# Tuning a minibinder's interface with a bacterial thioredoxin

The target is a thioredoxin from Hymenobacteraceae, a member of a protein family known for thiol–disulfide exchange.

Target sequence: MKKHLLVFATALALAGCAGSKQSSSEAVHTGINPNENREEKTATGETILIGPITRVAFDQAPYSGWFHPAYQRYTPNAKIMEELTPLLENVTFKAFVGSWCIDTQRDLPRLFKVLDVGRVPLTKLQMVSLREDKTTWTGEEKQYNVTAVPTFIVYNKEGKELGRIVEVAYPTIEMQLLNIIKGTEKK

Starting binder, 63 residues: MYTFEELRRALKRVPNVNREEKRELFDYSDRHGDPPDPDTPEGKRIIRIMRNAEFRYADYLEQ

This is the structural model for those sequences.
């Protein structure tokens, strides 16, 4: 969908001149930071997350509806996690996702399960949610060369990208993360 | 994770499955004896279809 559908919002009559960006997104007030967990509606009326997001967003409808079942259902491979877990201490993650996207609804909860089993603090994961056209108001998708969701990017302690999982993990999230961090991914 | 054949059988019974993706999966299966190659655009798309079908089927079972 093109951004032109956001123009039919009637907020111009009431908005005044606050914020020259003219964002049509609705903020979801789930914490102290009003720039996190914002929402907007798609052209078809679906509510989606946009911009920086935190795990708390997935505790509430509609996102909890797909997040919690997928999280509970996934069991990371124990042998892979035994090898992966000590390596996770030295990496950080950035995720570009779309709450509207079934690939995200499948793999973002699985990523969280892998990180939780691996005892990775949530402070090591930064998340950005994109529109259906894979844009957001920060422009980070261009900065990180992201054209598909989900995209999970892995960094070492120096901030160097080690690799990324794009759209679908293969064979599994934990195996691909292991291969990325060890430098054995065949991509 | 479901095998390719298990997924084919399950997709015949699950409502609201994307008919075009289902056709793509079956057409690929009929043309190829090998597993999809994740390093090709076609193989990656088939793997994505399989993963999404697995996900939808698991959700269906939990209703």
């Amino acid at each position: 969908m093109k951004k032109h559908l956001l123009v039919f919002a009637t907020a111009l009559a009431l908005a005044g001149c606050a914020g020259s960006k003219q964002s049509s997104s609705e903020a979801v007030h789930t914490g102290i930071n009003p720039n996190e967990n914002r929402e907007e509606k798609t052209a078809t009326g679906e509510t989606i997350l946009i911009g920086p997001i935190t795990r708390v967003a997935f505790d509430q409808a509609p996102y909890s509806g797909w997040f919690h079942p997928a999280y509970q259902r996934y069991t990371p491979n124990a042998k892979i996690m035994e090898e992966l877990t000590p390596l996770l201490e030295n990496v950080t993650f950035k995720a570009f996702v779309g709450s509207w996207c079934i690939d995200t609804q499948r793999d973002l909860p699985r990523l969280f399960k892998v990180l939780d089993v691996g005892r990775v603090p949530l402070t090591k994961l930064q998340m950005v949610s994109l529109r259906e056209d894979k844009t957001t108001w920060t422009g980070e998708e261009k900065q990180y060369n992201v054209t598909a969701v989900p995209t999970f990017i892995v960094y070492n302690k120096e901030g160097k990208e080690l690799g990324r999982i794009v759209e679908v993990a293969y064979p599994t999230i934990e195996m691909q993360l292991l291969n990325i961090i060890k430098g054995t991914e065949k991509k | 994770m479901y095998t390719f054949e298990e997924l084919r059988r399950a997709l015949k019974r699950v409502p609201n499955v994307n008919r075009e993706e289902k056709r793509e999966l079956f057409d690929y299966s009929d043309r190829h004896g090998d597993p999809p190659d994740p390093d090709t655009p076609e193989g990656k798309r088939i793997i994505r279809i399989m993963r999404n079908a697995e996900f939808r089927y698991a959700d269906y079972l939990e209703q």

The site on the target combines a helical surface, carrying Ala70, Arg73, Ile102, Asp103, Gln105, Arg106 and Arg110, with a strand and loop running from Val166 to Pro171. The binder meets it mainly through its third helix.

The structures and outcomes described here are predictions from a structural model, plausible but never measured. Each step makes one or more changes to the parent sequence, meaning the best binder up to that point.

## The middle of helix 3

The first step pairs Phe55→Tyr with Arg56→Tyr, and the result scores below the parent sequence. In the starting binder, Phe55 nestles among the target's Ala70, Ile102, Gln105 and Arg106, while Arg56 leans on the target's Ile102. The variant cannot be placed reliably on the target. An added hydroxyl at 55 may be hard to bury, but either change could be responsible.

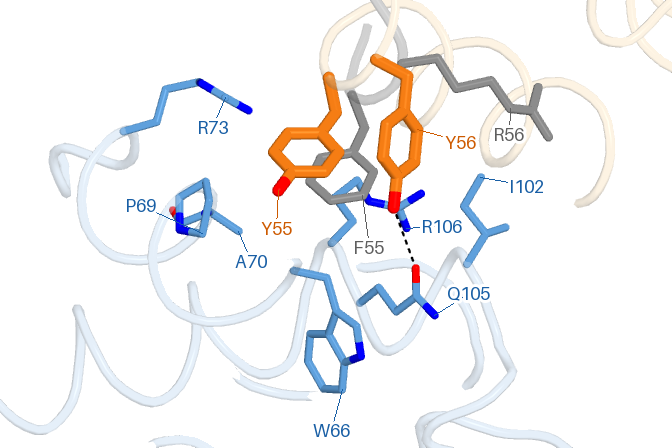
Phe55→Tyr and Arg56→Tyr, with old side chains in gray, new ones in orange, and target residues including Ala70, Ile102 and Arg106 in blue. These views use one predicted model apiece and draw its polar contacts as dashes; the text follows the consensus of the predictions, so the two can differ.

Phe55→Ile, made alone, is predicted to be deleterious. Again no dependable binding mode emerges. Isoleucine is hydrophobic too, but it is shorter and branched near the backbone, so it probably cannot span the surface that the flat ring covers.

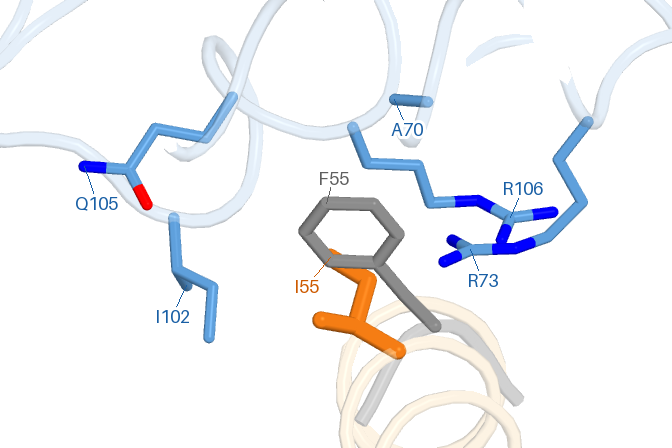
Phe55→Ile among target Ala70, Arg73, Ile102, Gln105 and Arg106.

## Target Arg73 and the Tyr170 loop

With Asp59→Asn, predicted affinity rises sharply. The binder's Asp59 forms a salt bridge with the target's Arg73, and the similarly sized, uncharged Asn59 replaces it with a hydrogen bond. Elsewhere, binder Asn52 stops resting against target Ile102. These contacts do not explain so large a gain, though removing a negative charge close to the binder's own Glu62 might help. Asn59 is carried forward.

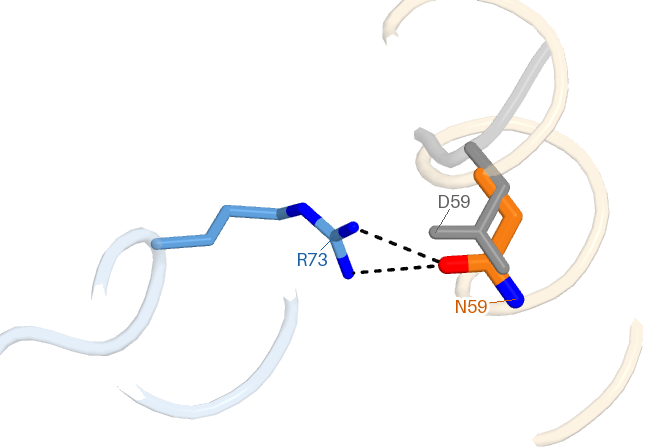
Asp59→Asn beside target Arg73.

The next step combines Pro38→Asp, Lys44→Arg, Ile47→Met and Glu62→Asp, and its predicted effect is negative. Binder Pro38 lies against target Tyr170, which Asp38 hardly reaches. Binder Lys44 hydrogen-bonds to the backbone of target Val166 and contacts Val168, whereas Arg44 only grazes them.

There are gains as well: Met47 touches target Val168 in addition to Tyr170, Asp62 forms a salt bridge with target Arg73, and binder Arg51 adds a hydrogen bond to the backbone of target Ala169. The losses may outweigh these, and the parent sequence stays.

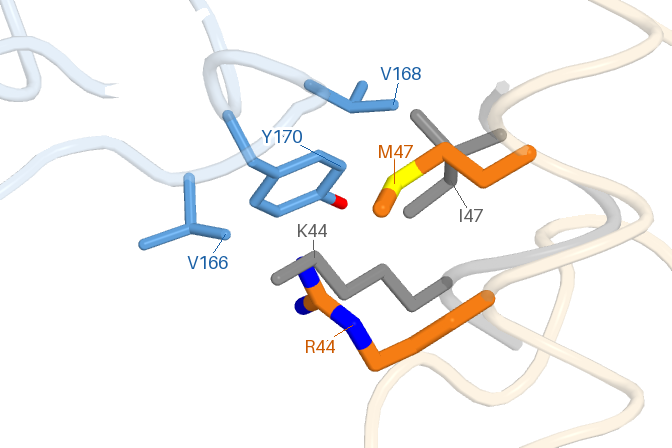
Ile47→Met and Lys44→Arg near target Val166, Val168 and Tyr170.

A variant with Arg51→Gln, Ala58→Arg, Asn59→Pro and Glu62→Arg is far inferior by the score. Gln51 finds hydrogen bonds to target Arg106 and the Ala169 backbone, but Arg58 brings a positive charge up against target Arg73. Pro59 and Arg62 both lose hold of that same arginine. Charge repulsion and a proline within the helix are plausible causes.

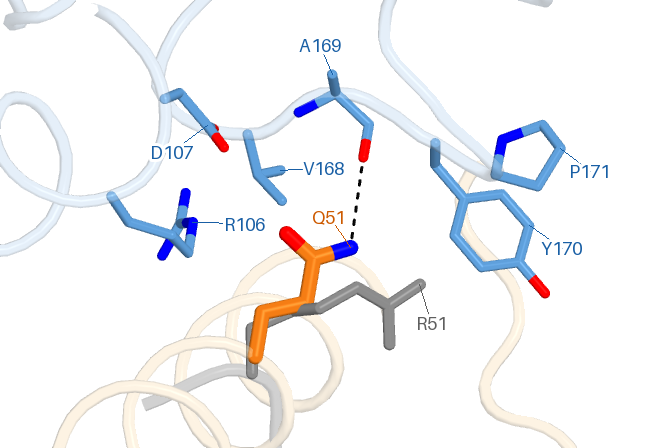
Arg51→Gln near target Arg106, Val168 and Ala169, with the old binder laid onto the new pose.

Together, Lys44→Arg, Ile47→Tyr, Asn59→Tyr and Glu62→Leu make predicted affinity fall steeply. In the parent sequence, positions 44 and 47 hold the target's Val166–Tyr170 stretch, while 59 and 62 meet its Arg73. The variant has no trustworthy placement, so its contacts are unknown. Bulky rings and the loss of small polar or acidic partners for Arg73 may both contribute.

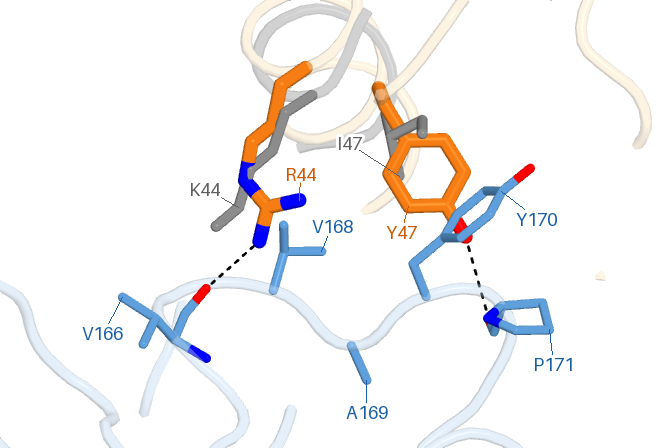
Ile47→Tyr and Lys44→Arg alongside target Val166, Val168, Tyr170 and Pro171.

Glu62→Asp on its own is predicted to be neutral. Glu62 rests against target Arg73, and the shorter Asp62 makes a salt bridge with it. Ion pairs near an interface's edge compete with water and often add little, which may be the case here. The parent sequence keeps Glu62.

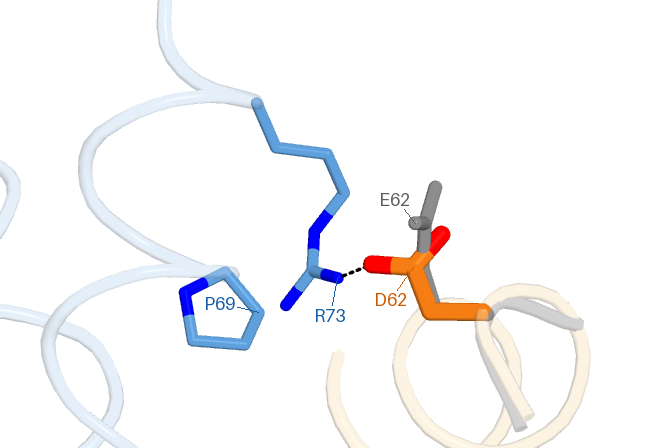
Glu62→Asp with target Pro69 and Arg73.

## The surface around target Ile102 and Asp103

The set Met1→Ile, Arg48→Pro, Arg56→Gly and Glu62→Pro scores far below the parent sequence. Binder Met1 has no lasting contact, but Arg48 forms salt bridges with target Asp103 and Glu167 and lies along Val168. Proline cannot pair with those acids, and both proline and glycine tend to destabilize helices. Either effect could explain why the model finds no convincing complex.

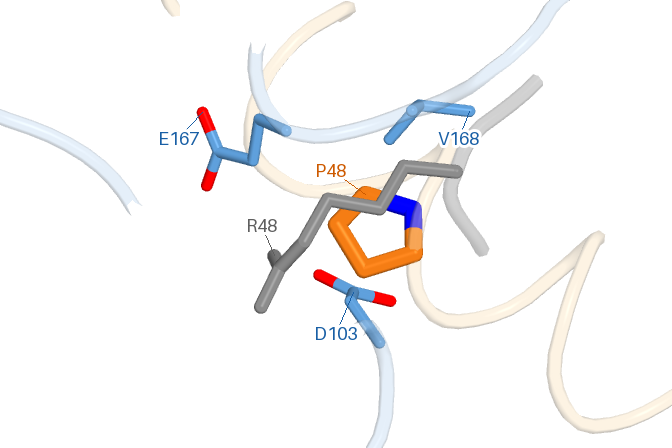
Arg48→Pro facing target Asp103, Glu167 and Val168.

For Phe55→Glu, the predicted effect is strongly negative. An acid might seem suited to the target's nearby arginines, yet the binder no longer docks with any certainty. The likely lesson is that this spot needs nonpolar contact, including with the carbon-rich stems of target Gln105 and Arg106, and that burying a charge here is costly.

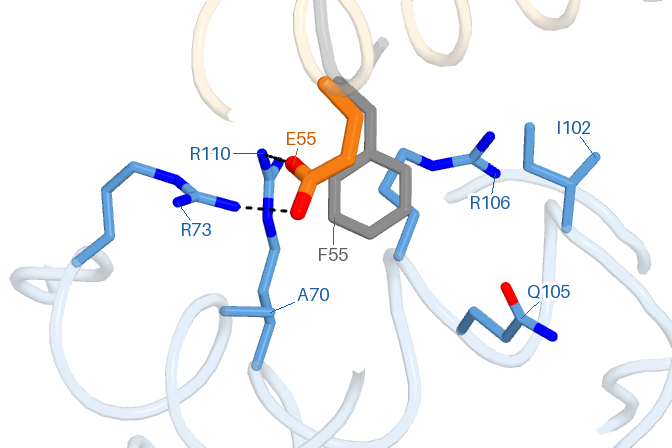
Phe55→Glu surrounded by target residues including Ala70, Ile102, Arg106 and Arg110.

## The target's arginines

Lys44→Arg with Ala58→Glu is predicted to be beneficial. Ala58 simply touches target Arg73, while Glu58 keeps that contact and adds salt bridges to target Arg73 and Arg110. Arg44 gives up the hydrogen bond to the target's Val166 backbone and only brushes Val168. The longer, polar side chain at 58 is a tempting explanation, but this step does not separate the changes. Both enter the parent sequence.

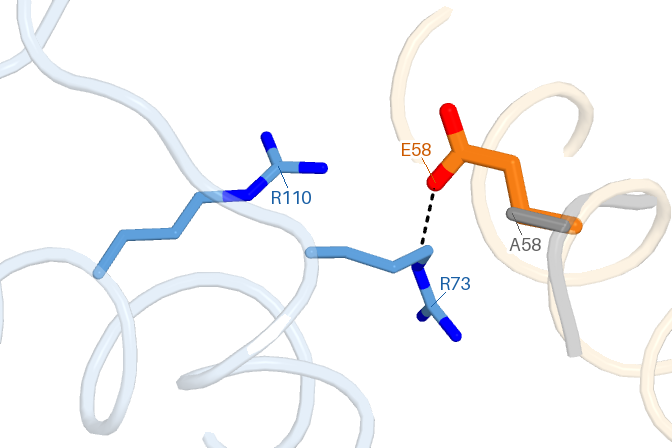
Ala58→Glu with target Arg73 and Arg110.

Predicted affinity falls a long way with Pro35→Asp, Phe55→Leu, Glu58→Asp and Asn59→Val. Binder Pro35 only skims target Tyr170, but the other changes remove the central ring, shorten the acid that reaches the target's arginines, and take away the amide bonded to Arg73. No reliable complex results. Loss of Phe55 fits the earlier steps, although its share is unknown.

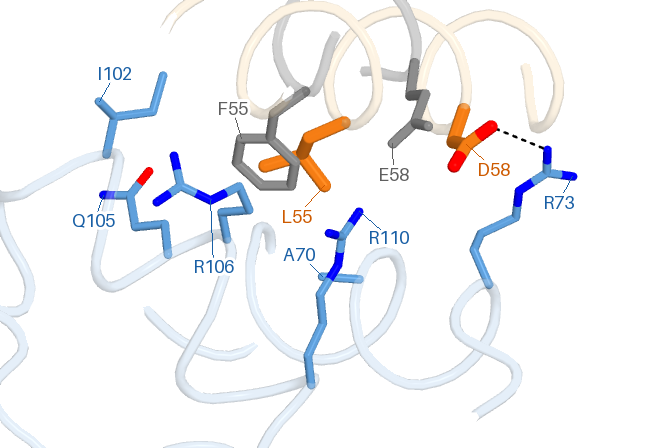
Phe55→Leu and Glu58→Asp near target Arg73, Ile102, Arg106 and Arg110.

The combination of Ser29→Ala, Arg51→Gln, Glu58→Gln and Glu62→Asp is superior by the score. Like Arg51, Gln51 lies against target Arg106 and Val168. It trades a hydrogen bond to the target's Pro171 backbone for bonds to the Ala169 backbone and to Arg106. A neutral amide plausibly suits that positive neighbor better than another arginine does.

Gln58 still touches target Arg73 but has no salt bridges, Asp62 keeps an ion pair with it, and position 29, in helix 2, has no stable target contact before or after. Gln51 is a reasonable candidate for the gain, though it is not tested alone. All four changes are carried forward.

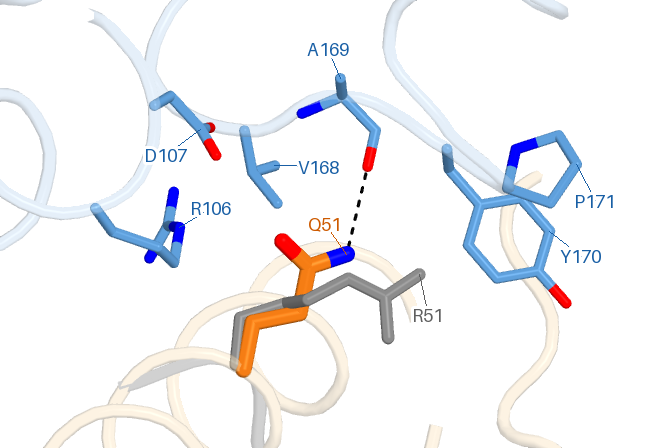
Arg51→Gln with target Arg106, Asp107 and the stretch from Val168 to Pro171.

Gln58→Glu, a reversion, scores about level with the parent sequence. The salt bridges to target Arg73 and Arg110 return with no clear benefit, suggesting that negative charge at 58 matters less than those contacts imply. Gln58 stays.

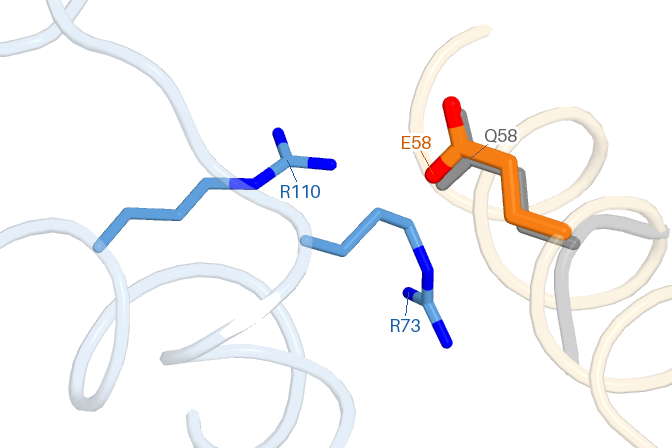
Gln58→Glu next to target Arg73 and Arg110.

## The polar center and its surroundings

Asn52→Trp is predicted to be highly deleterious. The small Asn52 amide hydrogen-bonds to target Asp103 and Arg106. Trp52 loses those bonds and leans on target Ile102, while binder Arg48 loses its close packing against Asp103. The large ring appears to disrupt a polar network that extra hydrophobic contact cannot replace.

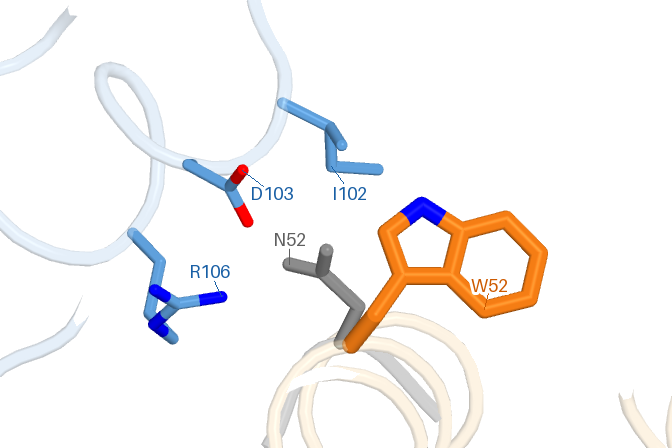
Asn52→Trp beside target Ile102, Asp103 and Arg106.

Val17→Ser with Arg45→Gln is inferior by the score. Neither position holds the target, before or after. Elsewhere, binder Tyr2 comes to rest on target Tyr170, and binder Gln51 loses touch with target Val168. The effect may be indirect, and the contacts offer no clear explanation.

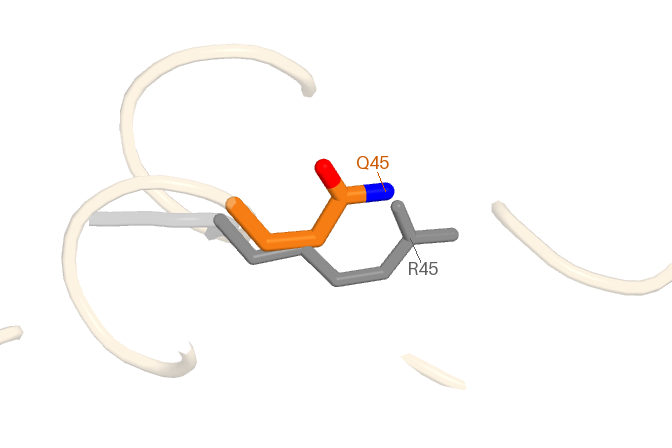
Arg45→Gln, with no target residue near enough to be drawn.

With Asp39→Asn, Arg48→Leu, Gln51→Ser and Phe55→Asp, the binder scores far below the parent sequence. It is also modelled on a different surface. Asn39 hydrogen-bonds to target Lys94 and Tyr144, Leu48 lies against a patch including target Asn90 to Thr92, Ser51 bonds to target Thr123, and Asp55 touches target Pro121. Removing Arg48, Gln51 and Phe55 together probably leaves too little to hold the original site.

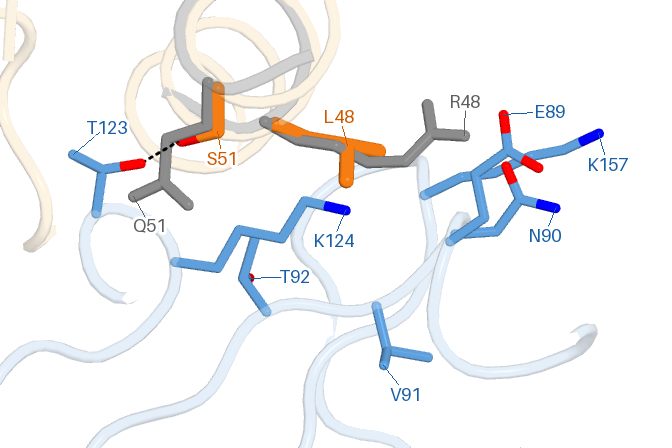
Arg48→Leu and Gln51→Ser near target Asn90, Thr92, Thr123 and Lys124, with the old binder laid onto the new pose.

## The whole interface

The best design carries Ser29→Ala, Lys44→Arg, Arg51→Gln, Ala58→Gln, Asp59→Asn and Glu62→Asp. It scores far above the starting binder, and its interface is modelled with confidence.

Final sequence: MYTFEELRRALKRVPNVNREEKRELFDYADRHGDPPDPDTPEGRRIIRIMQNAEFRYQNYLDQ

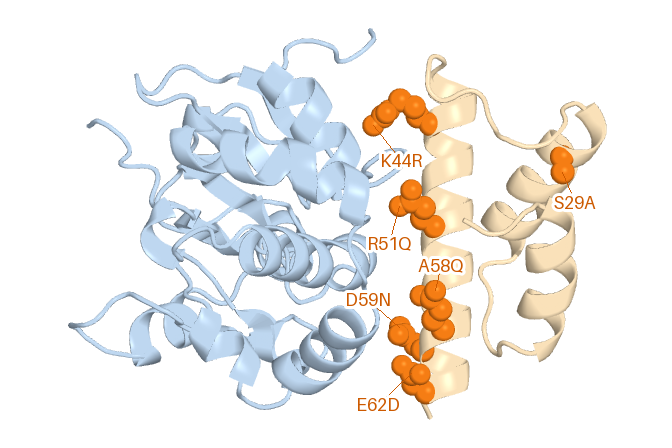
The final complex, with the target in pale blue, the binder in pale orange, and side chains that differ from the start as orange spheres.

The predictions favor an intact third helix with phenylalanine at 55, set among target Ala70, Ile102, Gln105 and Arg106. Every variant that replaces it scores lower. Beside it, they favor Arg48 paired with target Asp103 and Glu167, and a compact Asn52 linking target Asp103 and Arg106. In the best design, Gln51 joins target Arg106 to the Ala169 backbone, the nonpolar Pro38 and Ile47 cover target Tyr170, and Arg56 rests on target Ile102.

Around target Arg73, the predictions favor polar side chains without rewarding every salt bridge. Asparagine is strongly preferred to aspartate at 59, glutamine and glutamate serve about equally at 58, and either acid suits 62. They argue against isoleucine or an acid at 55 and a bulky ring at 52. Less certainly, since these changes come in groups, they also argue against positive charges facing Arg73 and against proline or glycine within the binding helix.